Q: The target is an L,D-transpeptidase from Bifidobacterium: MYFGPITGRHAGTGEYQDWKSASSGTYPKLSSYSNLNLQIRLNDQVVLVRSGSKVIYAMTASTGKNSSTPKGDFTIGTRGKSFYDKTAKRGGNYWLQFKGDYRFQTVPTDSKGNYIESEAKQLGQAVTSGSVYLTVPDAQWLFEQLPANTPVHIA

The starting minibinder is: MDERVDAPPLHFRVTEDGRIEPIDKDGNPSDARDGVIEIVDRPDGRPLTPAELLQTIESFFDVSQYTAEQKEELAQALHEALERRR

This is the structural model for those sequences.
């Protein structure tokens, strides 16, 4: 049995992240912070939760292949517990919209709500159609604690 | 199915477990743009407005062939249906 570093991802490395685990361990209580904002660093496949300019949590992410995740400044919109898209044959849980069709969400699910392990194991690589995949607990934490209208910067 | 030529059905419903899905003219799940979403209120407790619902529906379903008036009617109906389930 081999068990490498939990967050073995450093800037641009793409090393393994257990999609069932918290990316950086214990979650801070977001209600204790002001000026919360999200920063997605596309080259690093990471989402940073910040208070002002101070990083308070880092999450492994998968963003869109072929530069399909839009760059710029956005705002968290609506959110929900789940969705399923029968055309794509994929769903997700704990989704938060940030621009049009683009959302933060868990790694994808099948029609029964089961996580698709072959896709989940790719977490940390730019393989999506543009939305941002997170580990299951990371997505749930954001869904539960991130304030309405939190700013999002993607570069 | 035949409310608009080649358009998705105008009708949506809120299921018993709180999901939004398209339906056809007979009230059955639509085959044209199969999908389902579960949306929740804002974390500050304010119910979603019809405008917020519409933009969310547009992000999950293709309603581009609806007129502006039809989109407003859809948004208001879904808003009222979700309010009744709160």
């Amino acid at each position: 049995m081999y068990f490498g570093p939990i967050t073995g991802r450093h800037a641009g490395t793409g090393e393994y992240q257990d999609w069932k685990s918290a990316s950086s361990g214990t979650y801070p209580k977001l209600s204790s912070y002001s000026n919360l904002n999200l920063q997605i660093r596309l080259n690093d496949q990471v989402v940073l939760v910040r208070s002002g300019s101070k990083v308070i949590y880092a999450m492994t992410a998968s963003t869109g292949k072929n530069s399909s995740t839009p760059k710029g400044d956005f705002t968290i919109g609506t959110r929900g517990k789940s969705f399923y898209d029968k055309t794509a044959k994929r769903g997700g849980n704990y989704w938060l919209q940030f621009k049009g069709d683009y959302r933060f969400q868990t790694v994808p699910t099948d029609s029964k709500g089961n996580y698709i392990e072959s896709e989940a194991k790719q977490l940390g690589q730019a393989v999506t159609s543009g939305s941002v995949y997170l580990t299951v607990p990371d997505a749930q934490w954001l869904f539960e604690q991130l304030p309405a209208n939190t700013p999002v910067h993607i570069a | 199915m035949d409310e608009r030529v080649d358009a998705p059905p105008l009708h949506f419903r809120v299921t018993e477990d709180g999901r939004i899905e398209p339906i056809d003219k007979d009230g059955n799940p639509s085959d044209a743009r199969d999908g389902v979403i579960e949306i929740v209120d804002r974390p500050d407790g304010r119910p979603l407005t019809p405008a917020e619902l519409l933009q969310t529906i547009e992000s999950f379903f293709d309603v581009s062939q609806y007129t502006a008036e039809q989109k407003e009617e859809l948004a208001q109906a879904l808003h009222e249906a979700l309010e009744r389930r709160r």

A: All structures and binding changes discussed here are predictions, not measurements.

Q: Binder Val40 rests against target Arg79, Gly80, Lys81 and Phe143, while Arg42 grazes target Ala148 and Asn149. What are alanine in place of Val40 and proline in place of Arg42 likely to do to binding?

A: Likely enhance it, so this becomes the baseline. Ala40 retains a backbone hydrogen bond to Arg79 and contact with Phe143, Pro42 meets Ala148, and binder Pro43 shifts onto target Glu144 and Gln145. The loop may sit better, though neither substitution can be credited alone.

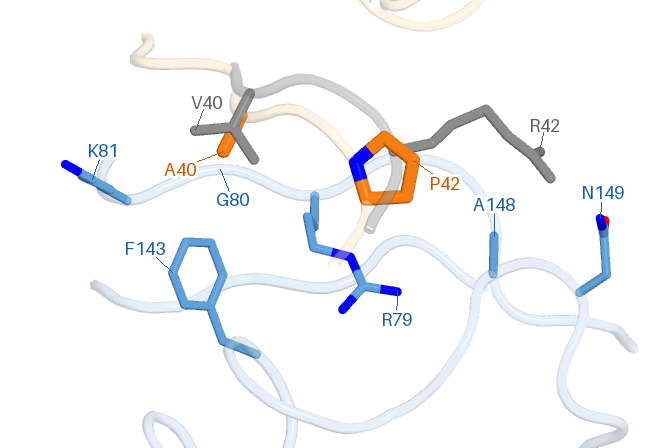
Alanine in place of Val40 and proline in place of Arg42 (old side chains gray, new orange), with target Arg79, Phe143 and Ala148 in blue. Throughout, dashed lines are the polar contacts of just the one model drawn; the discussion ignores those that don't recur across predictions.

Q: Ile39, on the binder's third strand, leans on target Trp95. Would you keep or drop a variant with glutamine in place of Ile39?

A: Drop it; predicted binding suffers badly. Glutamine only skims Trp95 and its surroundings, suggesting that the aromatic ring needs a nonpolar partner.

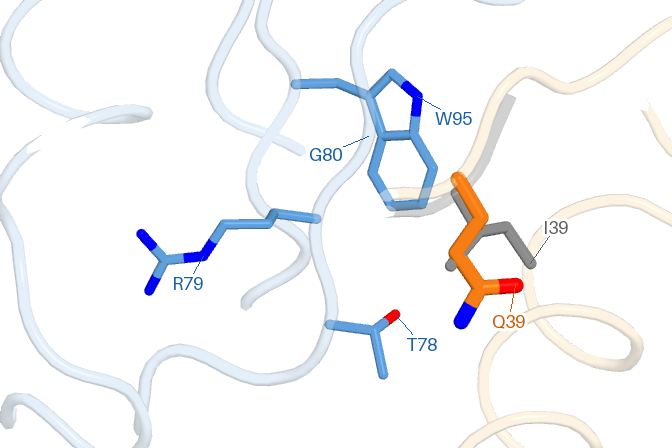
Glutamine in place of Ile39, with target Thr78, Arg79, Gly80 and Trp95.

Q: Binder loop residue Asp34 brushes target Lys86. Will the target be bound less tightly with glycine in place of Asp34?

A: No, more tightly by prediction, and the substitution carries forward. Gly34 makes a backbone hydrogen bond with Lys86, perhaps helped by glycine's flexibility.

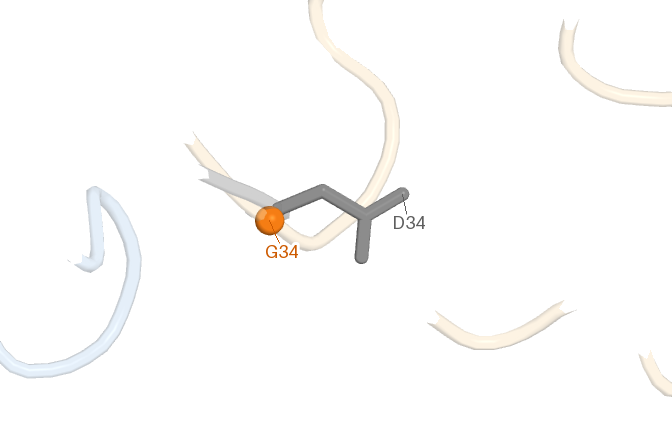
Glycine in place of Asp34.

Q: The binder's Pro43 lies against target Arg79, Glu144 and Gln145. What's lysine in place of Pro43 likely to do to binding?

A: Likely diminish it. Lysine hydrogen-bonds to Glu144's backbone and touches target Gln145 and Pro147, but leaves Arg79. Positive charge may be unwelcome near that arginine.

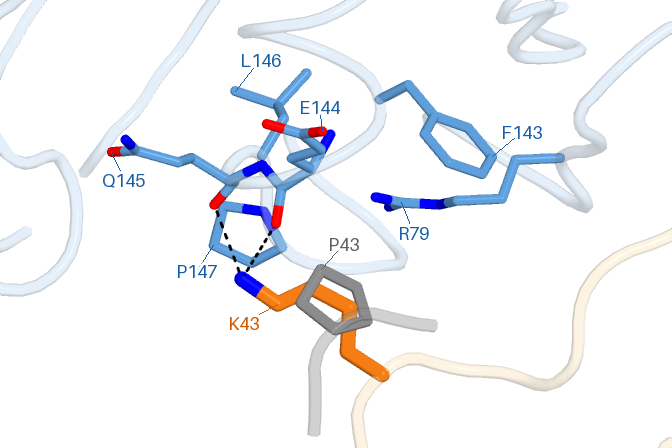
Lysine in place of Pro43, with target Arg79, Glu144, Gln145 and Pro147.

Q: Ala32, in a binder loop, has no lasting target contact. Would you keep aspartate in place of Ala32?

A: Keep it; computed binding improves, giving a new baseline. Aspartate has no lasting contact either, so the contacts don't explain the gain.

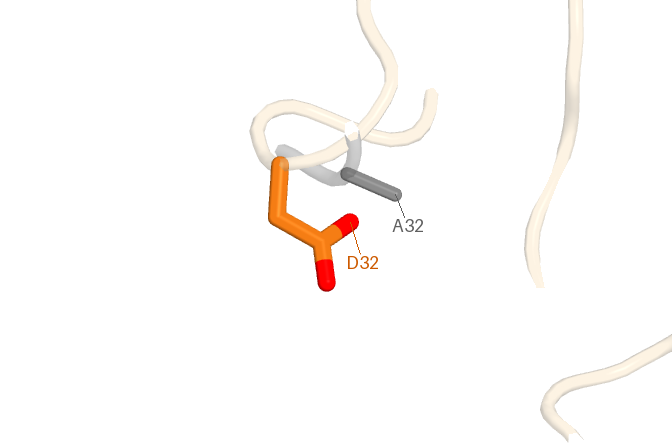
Aspartate in place of Ala32.

Q: Binder loop residue Leu48 touches target Thr78, and helix residue Gln55 hydrogen-bonds to target Gln97. Will binding loosen with asparagine in place of both Leu48 and Gln55?

A: Yes, it is predicted to loosen greatly. Both asparagines scarcely reach those partners, and the binder shifts position. Lost nonpolar contact, shorter reach or both could be responsible.

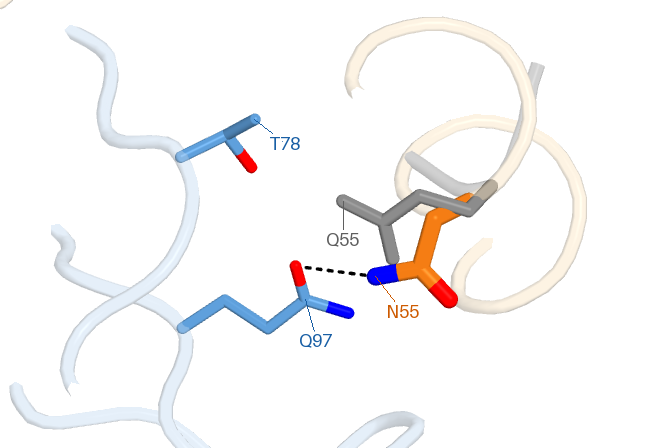
Asparagine in place of Gln55, with target Thr78 and Gln97.

Q: Binder loop residue Asp31 grazes target Lys86. On the strand, Glu38 pairs backbones with target Lys81 and Ser82, lies along Lys81 and has a backbone hydrogen bond with target Trp95. What should isoleucine in place of Asp31 and glutamine in place of Glu38 do?

A: Likely diminish binding sharply. No reliable bound arrangement emerges. Removing negative charges near the target's lysines may hurt, but the substitutions can't be judged separately.

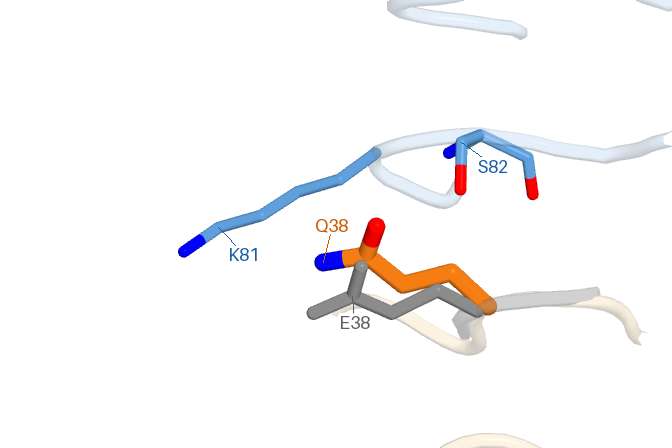
Glutamine in place of Glu38, overlaid on the baseline pose, with target Lys81 and Ser82.

Q: In the binder's loops, Ser30 skims target Lys86 and Arg46 has no regular target partner. Would you keep glycine in place of Ser30 with glutamine in place of Arg46?

A: Drop them; modelled binding suffers heavily. Neither new residue steadily touches the target, and the contacts offer no clear explanation.

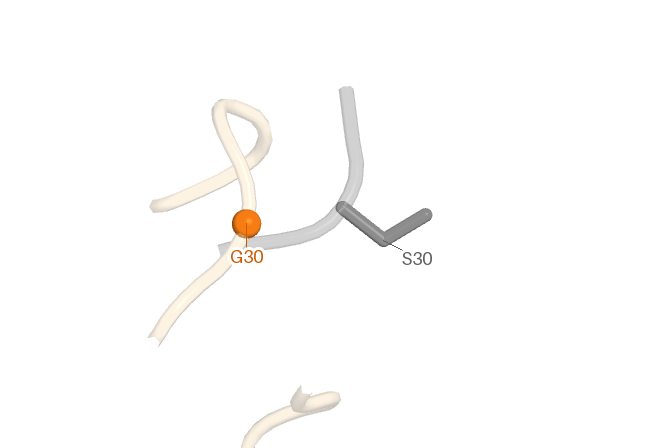
Glycine in place of Ser30.

Q: Binder Ile39 still rests on target Trp95. What's proline in place of Ile39 likely to do to binding?

A: Likely diminish it. Proline hardly meets Trp95, and binder Glu38 loses its hydrogen bond to that residue. As with glutamine, poorer coverage of the ring is a plausible cause.

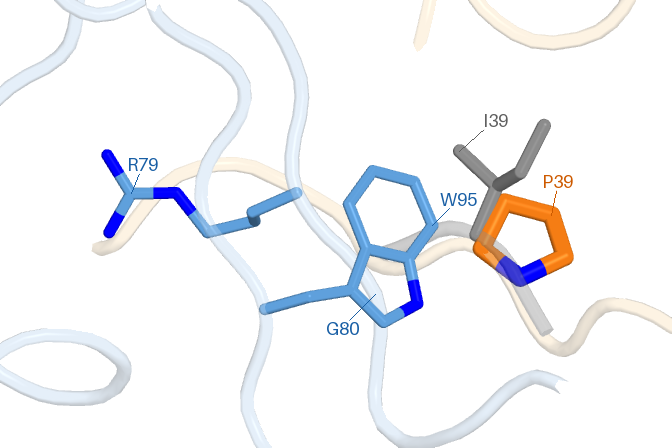
Proline in place of Ile39, with target Arg79, Gly80 and Trp95.

Q: Phe60, on the binder's helix, nestles against target Phe83, Trp95 and Arg103. Would you keep arginine in place of Phe60?

A: Drop it; predicted binding falls steeply, and the binder can't be placed with confidence. Arginine probably sacrifices aromatic packing while bringing like charge toward Arg103.

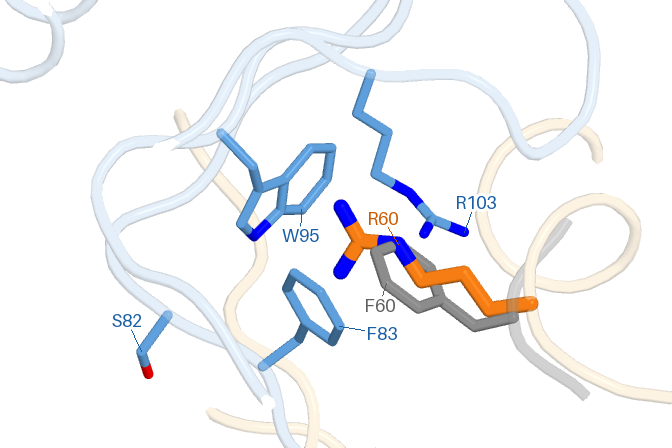
Arginine in place of Phe60, overlaid on the baseline pose, with target Phe83, Trp95 and Arg103.

Q: Binder Pro43 still touches target Arg79, Glu144 and Gln145. Will the target be held less tightly with valine in place of Pro43?

A: No, about equally tightly in the prediction, and proline stays. Valine packs only against Gln145, suggesting that lysine's problem is its charge or length rather than the missing proline.

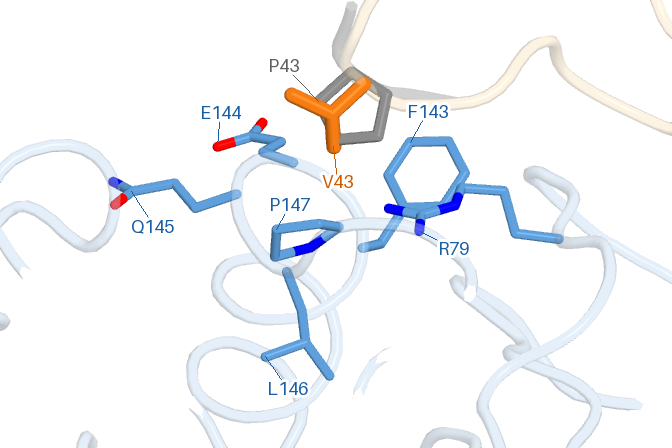
Valine in place of Pro43, with target Arg79, Glu144 and Gln145.

Q: On the binder's helix, Glu52 brushes target Thr78 and Ser59 contacts target Asp101. What are asparagine in place of Glu52 and threonine in place of Ser59 likely to do?

A: Likely diminish binding greatly. Thr59 touches target Gly100 and Asp101, but binder Gln55 loses its bond to target Gln97, and binder Thr56 leaves target Trp95. Either substitution might unsettle the helix's fit.

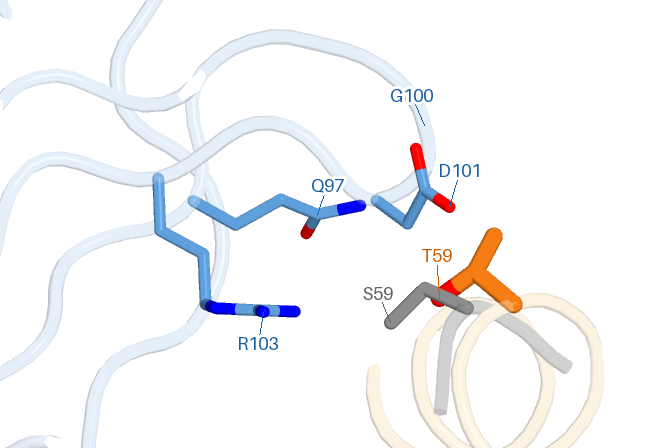
Threonine in place of Ser59, with target Gln97, Gly100 and Asp101.

Q: Binder Thr56 hydrogen-bonds to target Thr78 and sits against target Trp95. Would you keep asparagine in place of Thr56?

A: Drop it; expected binding is far weaker, with no dependable placement. Asparagine can hydrogen-bond, but its different shape and lack of a methyl group probably fit this spot poorly.

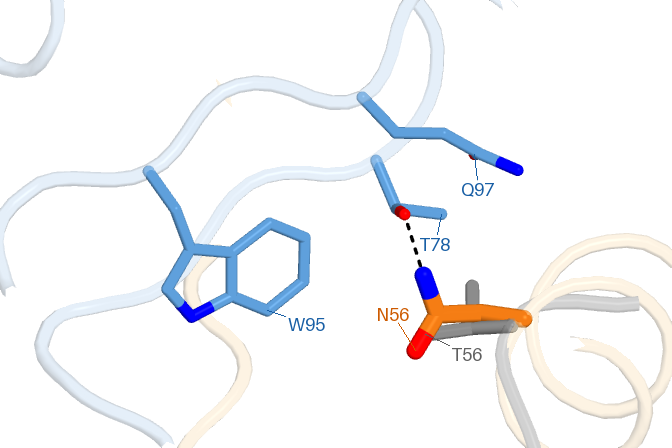
Asparagine in place of Thr56, overlaid on the baseline pose, with target Thr78, Trp95 and Gln97.

Q: Ala51, on the binder's helix, makes no consistent target contact. Will binding loosen with glutamate in place of Ala51?

A: No, it is predicted to stay about the same, and the baseline stands. Glutamate finds no partner either, probably lying outside the interface.

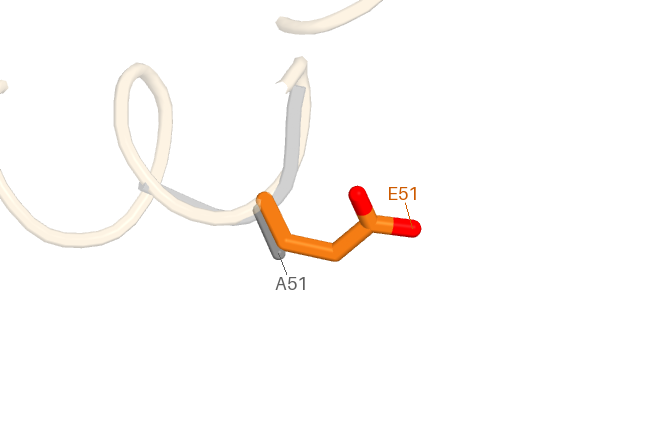
Glutamate in place of Ala51.

Q: Binder Gly34 now only grazes target Tyr84, Asp85 and Lys86. Ala40 pairs backbones with target Arg79 and touches target Phe143. What should serine in place of Gly34 and glutamate in place of Ala40 do?

A: Likely diminish binding severely. Yet Ser34 presses on Lys86 and hydrogen-bonds to target Thr87, while Glu40 adds contact with target Gly80 and Lys81. Lost flexibility or charge beside nonpolar Phe143 may outweigh those gains.

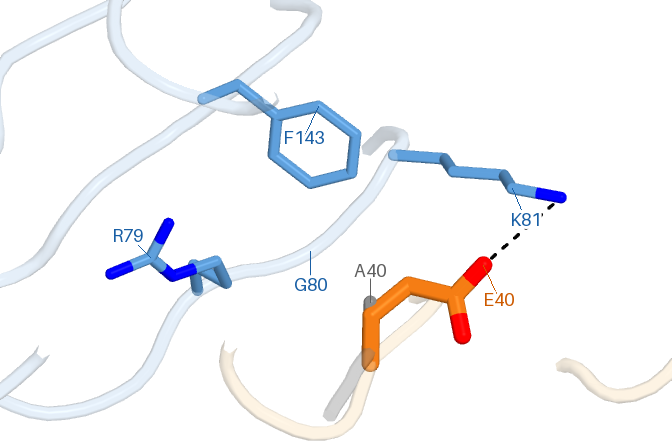
Glutamate in place of Ala40, with target Arg79, Gly80, Lys81 and Phe143.

Q: Binder Glu38 still engages target Lys81, Ser82 and Trp95. Would you keep alanine in place of Glu38?

A: Drop it; computed binding suffers greatly. Backbone pairing survives, but the Lys81 packing and Trp95 bond disappear, and the binder shifts. Glutamate's length, and possibly its charge, seems to suit Lys81.

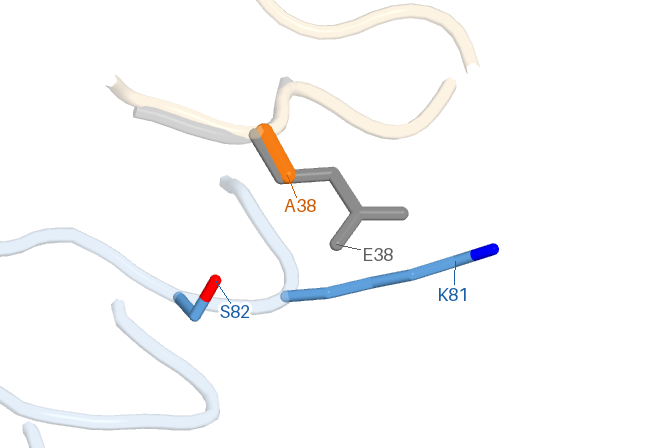
Alanine in place of Glu38, with target Lys81 and Ser82.

Q: Which design comes out best?

A: The one with alanine in place of Val40, proline in place of Arg42, glycine in place of Asp34 and aspartate in place of Ala32. It is predicted to bind far better than the start, with a confidently modelled interface: MDERVDAPPLHFRVTEDGRIEPIDKDGNPSDDRGGVIEIADPPDGRPLTPAELLQTIESFFDVSQYTAEQKEELAQALHEALERRR

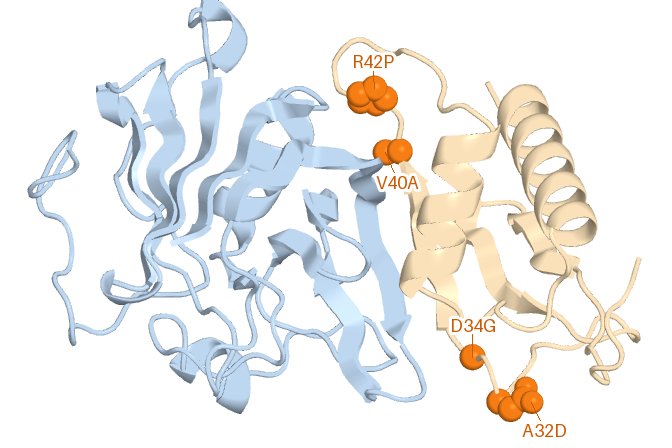
The final complex, with the target pale blue, the binder pale orange and side chains that differ from the start as orange spheres.

Q: What does this target want from a binder?

A: The predictions favor a strand whose Val36, Glu38 and Ala40 pair with the target's backbone between Arg79 and Tyr84. They favor glutamate at binder position 38, and nonpolar Ile37, Ile39 and aromatic Phe60 covering target Phe83 and Trp95. The binder's helix should offer Gln55 and Thr56 for hydrogen bonds to target Gln97 and Thr78, with the binder's nonpolar Leu48 alongside.

Around that core, they favor binder Asp32, flexible Gly34, and small Ala40 together with Pro42. Position 43 accepts proline or valine but disfavors lysine. Avoid shortening Glu38 or making the side chains facing target Trp95 more polar, and don't assume that extra contacts mean tighter predicted binding.